# Designing a minibinder for an SGNH hydrolase-type esterase

A tryptophan on a surface loop, with a phenylalanine beside it, marks this site on an SGNH hydrolase-type esterase domain-containing protein from Bacteroidota. The binder is a helical protein of 73 residues. All structures and effects described here come from prediction rather than measurement, and real binding may differ.

Target sequence: MEFYGNSITCGYSVEDTSDKDSPASQYENHYLSYAALTARHFNANYNCIAKSGIGILISWFPYVMPDVYDRLDPNDPKSKWDFSKFSPEIVVINLFQNDSWLTKRPEHVEFKRLFGTIPPTEDKIVSSYLSFLKSIREKYPKAKIICALGNMDATKEGSPWPGYISKAVSQLDDQAVYTYFFPYKNTAGHPKINEQKVMSNQLIQFIEEKFKW

Starting binder: SEEERRLRRELAKAVNSLDEDGVVRVLKKYLPNLSKEEIRKILEEYGLLEFMEEDPATVIEVLVWLVFELGKQ

Each mutant is built from the best design so far, called the reference, and compared with it. Substitutions are always in the binder.

## 1. K13D and E61Q

Binder K13, in helix 1, makes no lasting contact, while E61, in helix 5, lies against target K51 and S52 and forms a salt bridge with K51. What do K13D and E61Q do together?

The pair is predicted to be tolerated, and the reference stays. D13 remains uninvolved, and Q61 touches the same residues without the salt bridge, which may therefore be dispensable.

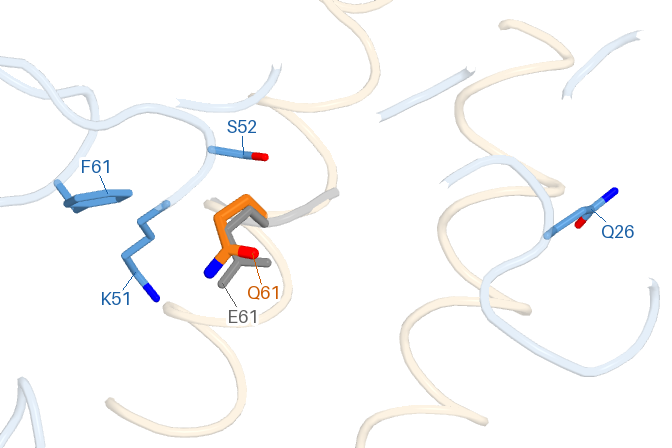
E61Q near target Q26, K51, S52 and F61, with the old side chain gray, the new one orange and the target's residues blue. The close-ups each come from a single predicted structure, whose polar contacts are dashed; the description keeps to bonds found in a majority of the models.

## 2. I60W

Binder I60, in helix 5, rests on target Y12. How does the larger ring of I60W fare?

Predicted affinity is about the same, so I60 stays. The tryptophan touches target Y12 and T17, but the added contact apparently offers little.

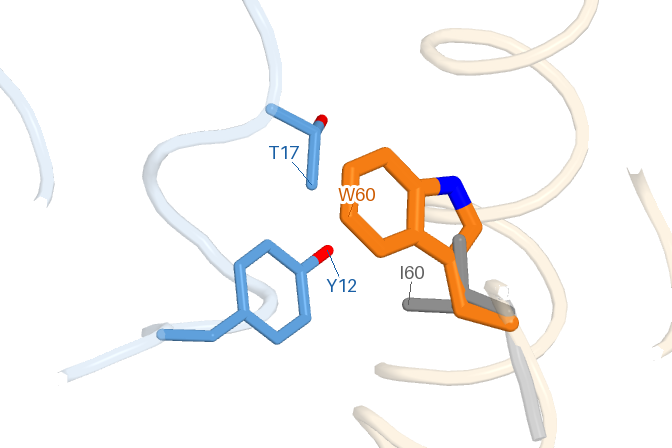
I60W with target Y12 and T17.

## 3. E61S

What happens when E61S shortens the side chain that reaches target K51 and S52?

Predicted affinity holds steady, and the reference is unchanged. Serine gives up K51 but still touches S52 and hydrogen-bonds to its backbone, again suggesting that the charge is optional.

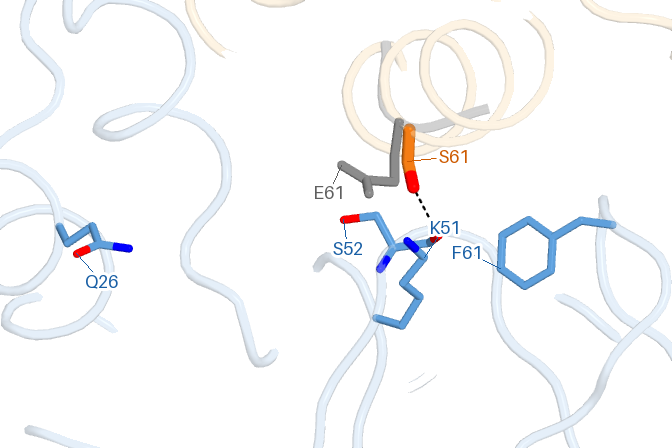
E61S with target Q26, K51, S52 and F61.

## 4. V62A

Binder V62, in helix 5, nestles against target W60 and F61. What follows from trimming it with V62A?

The substitution is predicted to weaken binding and is dropped. The mutant cannot be placed reliably on the target. Alanine probably covers too little of the aromatic rings.

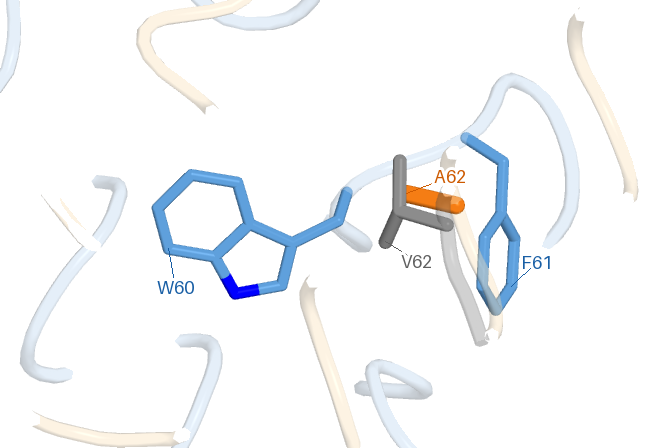
V62A with target W60 and F61.

## 5. E61M

How does E61M, a nonpolar replacement for the salt-bridge partner of target K51, compare?

It is predicted to be tolerated, with no gain worth keeping. Methionine touches target S52 and F61, while binder T58 loses its hydrogen bond to target G53. These changes may offset each other.

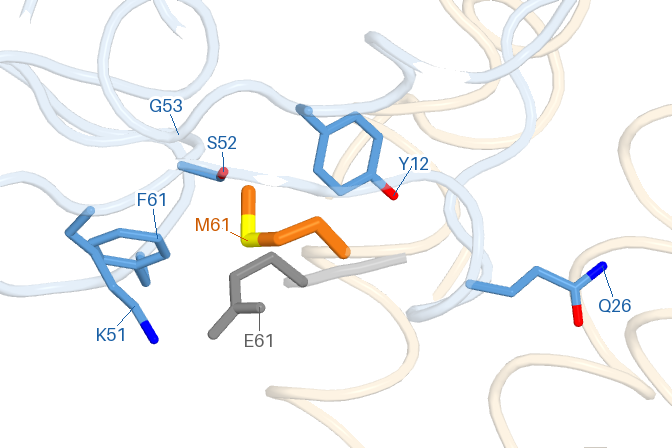
E61M with target Y12, Q26, K51, S52, G53 and F61.

## 6. L48F

Binder L48, in helix 4, only grazes target W60. What does L48F bring?

Predicted affinity falls, and leucine stays. With no dependable model of the complex, the cause is uncertain, but the rigid ring may crowd W60 or the binder's own helices.

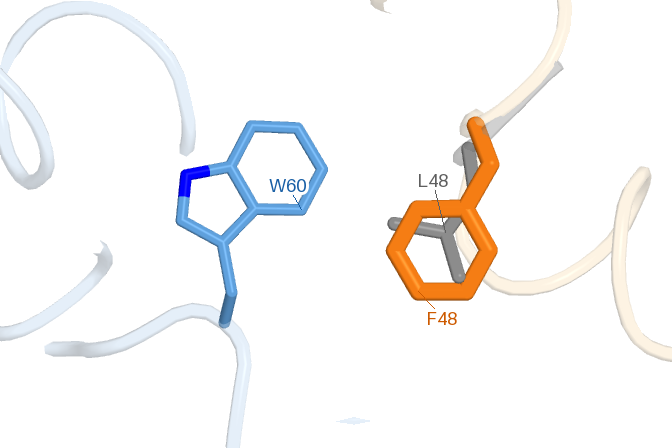
L48F with target W60.

## 7. Y46D and E54G

Binder Y46, in helix 3, touches target V109 and makes a backbone hydrogen bond to H108. Binder E54, in helix 4, lies on target W101, near the like-charged D153. What comes of combining Y46D and E54G?

The combination is computed to be unfavorable and is discarded. Its placement is uncertain. Both substitutions remove contact surface, and glycine can loosen a helix, but neither can be singled out.

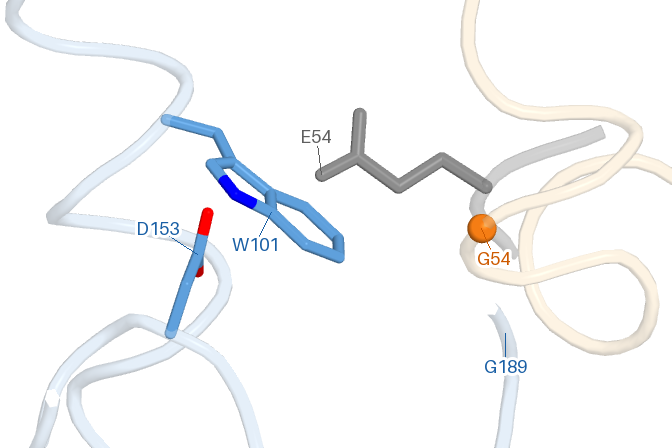
E54G with target W101, D153 and G189.

## 8. E54P

E54P changes only the glutamate lying against target W101. Which way does the prediction move?

Predicted affinity is lower, so E54 remains. No trustworthy arrangement emerges. Proline lacks a backbone NH and may distort the end of helix 4.

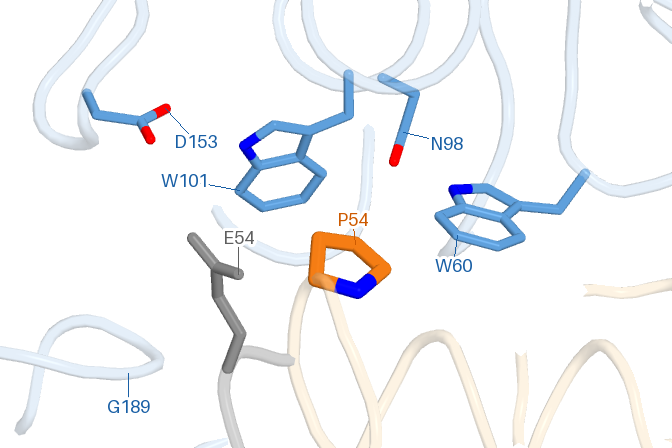
E54P laid onto the earlier design's pose, with target W60, N98, W101, D153 and G189.

## 9. T58Y

Binder T58, in helix 5, sits against target G53 and W60 and hydrogen-bonds to the G53 backbone. What is the effect of T58Y?

It is predicted to be severely damaging and is set aside. The binder has no well-defined position, plausibly because tyrosine is too large for a spot so near the target's backbone.

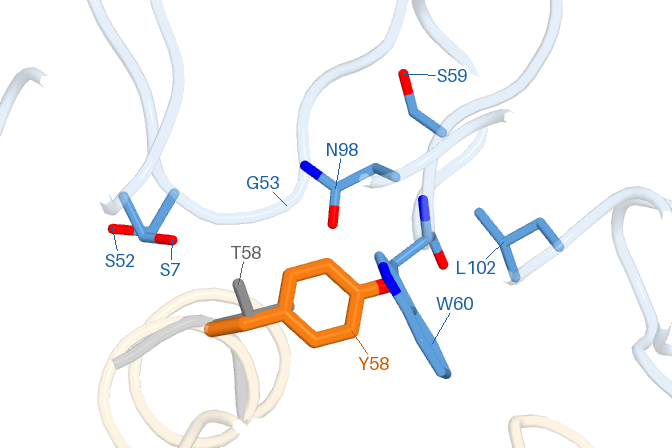
T58Y laid onto the earlier design's pose, with target S7, S52, G53, S59, W60, N98 and L102.

## 10. E45S

Binder E45, in helix 3, shares a backbone-to-backbone hydrogen bond with target V109. How does E45S compare?

Predicted affinity hardly moves, and E45 is retained. Serine makes the same bond, as expected for a contact that does not use the side chain.

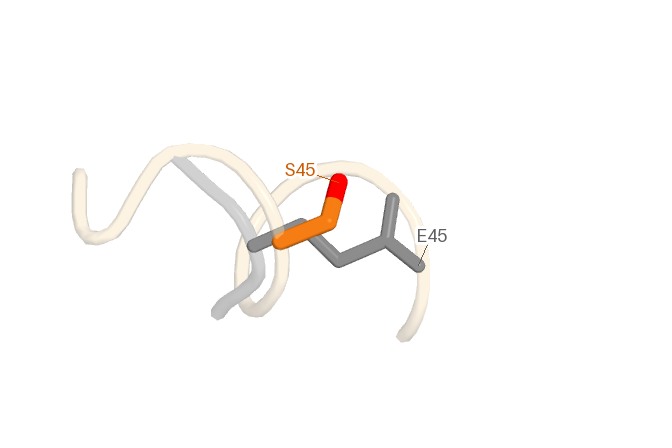
E45S, with no target residue close enough to be drawn.

## 11. T58Q

T58Q puts a flexible polar side chain where threonine meets target G53 and W60. What results?

Predicted affinity falls sharply, so T58 stays. The complex again cannot be modelled with confidence. Since tyrosine and glutamine both fare badly, the site probably needs threonine's compact shape.

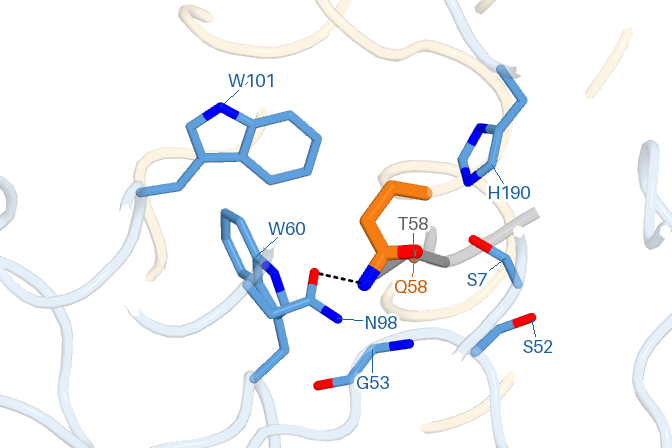
T58Q with target S7, S52, G53, W60, N98, W101 and H190.

## 12. E50H

Binder E50, in helix 4, forms a salt bridge with target R105 but lies near the like-charged E107. Where does E50H leave the balance?

The change is computed to be neutral and is not kept. Histidine makes no persistent contact, so the lost attraction and the relieved repulsion may cancel.

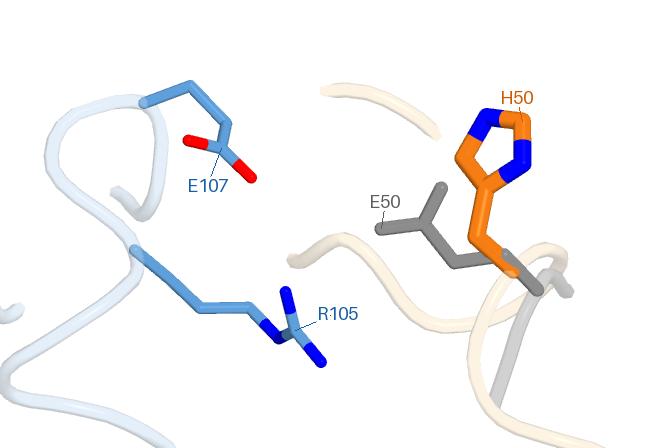
E50H with target R105 and E107.

## 13. I60L

What does I60L, a change of branching, do for the binder residue resting on target Y12?

It is predicted to be tolerated, leaving the reference as it is. Leucine still touches Y12. As with tryptophan, the exact nonpolar shape seems to matter little.

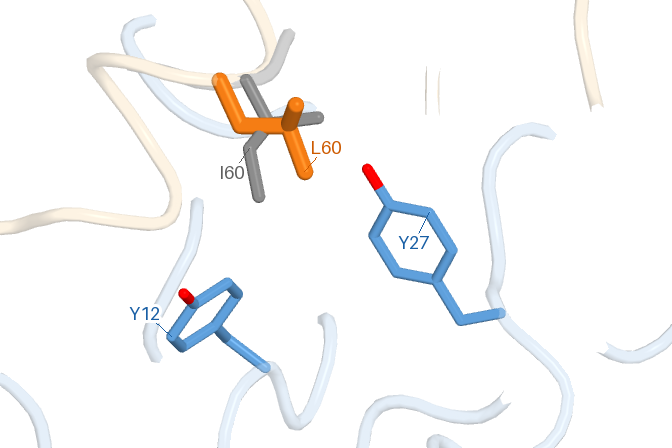
I60L with target Y12 and Y27.

## 14. F51Q

Binder F51, in helix 4, contacts target W60 and W101. What happens when F51Q trades its ring for an amide?

Predicted affinity rises greatly, and this mutant becomes the reference. Q51 still touches W60 and now hydrogen-bonds to target R105. Binder E54 also gains contact with target M152 and a hydrogen bond to the G189 backbone. The slimmer, polar side chain may let helix 4 settle more snugly.

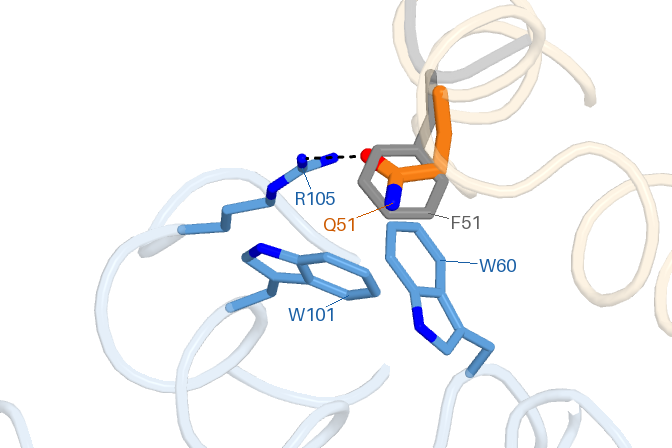
F51Q with target W60, W101 and R105.

## 15. Y46R

Binder Y46 lies on target V109, with a backbone hydrogen bond to H108. How does Y46R fare in the reference carrying Q51?

It is predicted to be advantageous and is carried forward. Arginine preserves both interactions, while binder I60 loses touch with target Y12 and binder E61 with target K51. These contacts do not explain the gain, though attraction to the nearby target E110 might contribute.

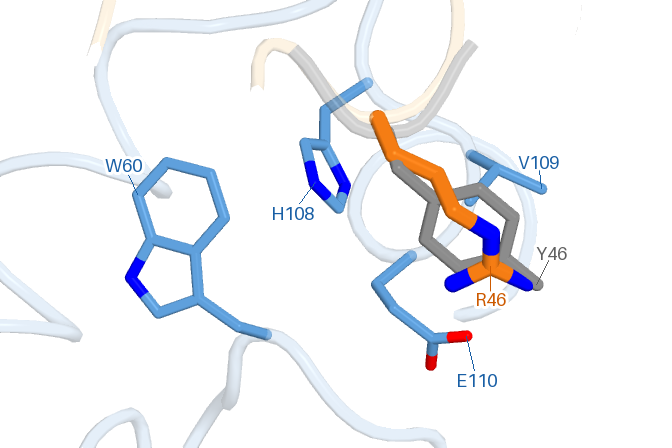
Y46R with target W60, H108, V109 and E110.

## 16. D55F

Binder D55, in the loop before helix 5, hydrogen-bonds to target S7 and leans on W101. What does D55F do here?

It is predicted to weaken binding greatly, and D55 stays. No reliable complex is obtained. Phenylalanine cannot make the hydrogen bond and probably overfills the space.

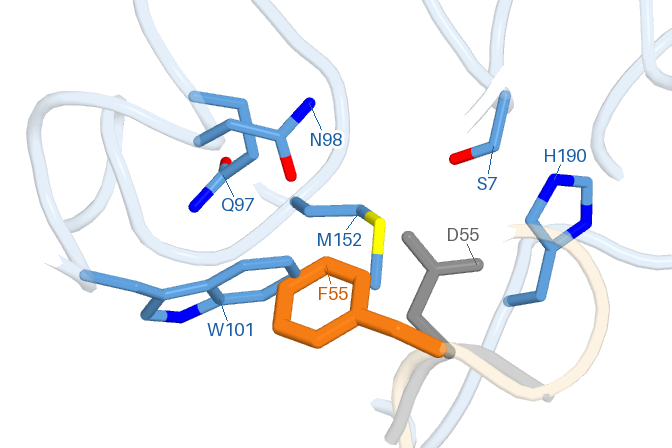
D55F laid onto the earlier design's pose, with target S7, Q97, N98, W101, M152 and H190.

## 17. E44K and A57G

Binder E44, in helix 3, has no stable contact, and A57, in helix 5, now only brushes target S7, Y12, S52 and H190. What do E44K and A57G do together?

Predicted affinity is higher, and both enter the reference. K44 makes no lasting contact, G57 only skims S52, and the binder shifts on the target. Losing a methyl group may allow that shift, or the charge reversal may help, but their contributions cannot be separated.

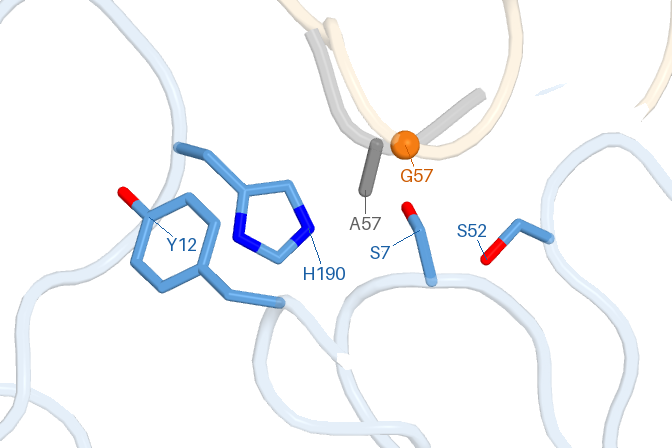
A57G with target S7, Y12, S52 and H190.

## The resulting design

The best design carries E44K, Y46R, F51Q and A57G, and its predicted affinity is far higher than the starting binder's.

Final binder: SEEERRLRRELAKAVNSLDEDGVVRVLKKYLPNLSKEEIRKILKERGLLEQMEEDPGTVIEVLVWLVFELGKQ

In its confidently modelled interface, helix 1 also takes part: binder R5 touches target S18, and binder R9 forms a salt bridge with target D16.

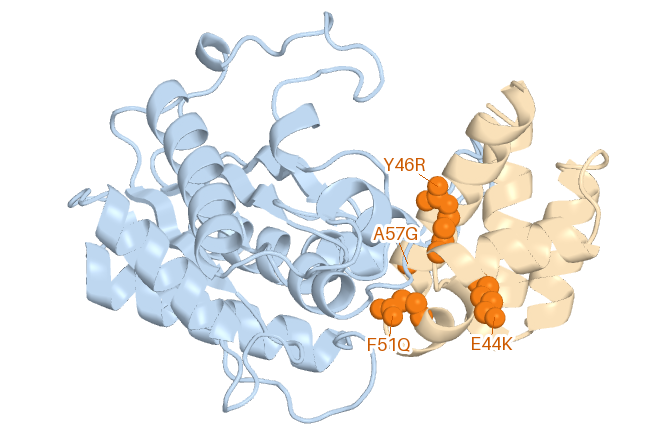
The whole final complex, with the target pale blue, the binder pale orange and side chains that differ from the start as orange spheres.

## What this target wants

The predictions favor nonpolar cover for the target's W60, F61 and P62 loop, supplied by binder L48, V62 and W65, the last of which is untested. Beside it they favor precise polar contacts: compact T58 at target G53, D55 at target S7, and Q51 reaching target R105. Binder E54 lies along target W101 and hydrogen-bonds to the backbone at G189 and H190. Binder positions 45 and 46 hold target H108 and V109 through backbone bonds, with arginine preferred to tyrosine at 46. K44 and G57 are favored as a pair.

Binder positions 50, 60 and 61, like the side chain at 45, appear forgiving, and the salt bridges to target K51 and R105 seem optional. The predictions argue against larger side chains at binder 58, phenylalanine at 48, 51 or 55, proline at 54, alanine at 62, and D46 combined with G54.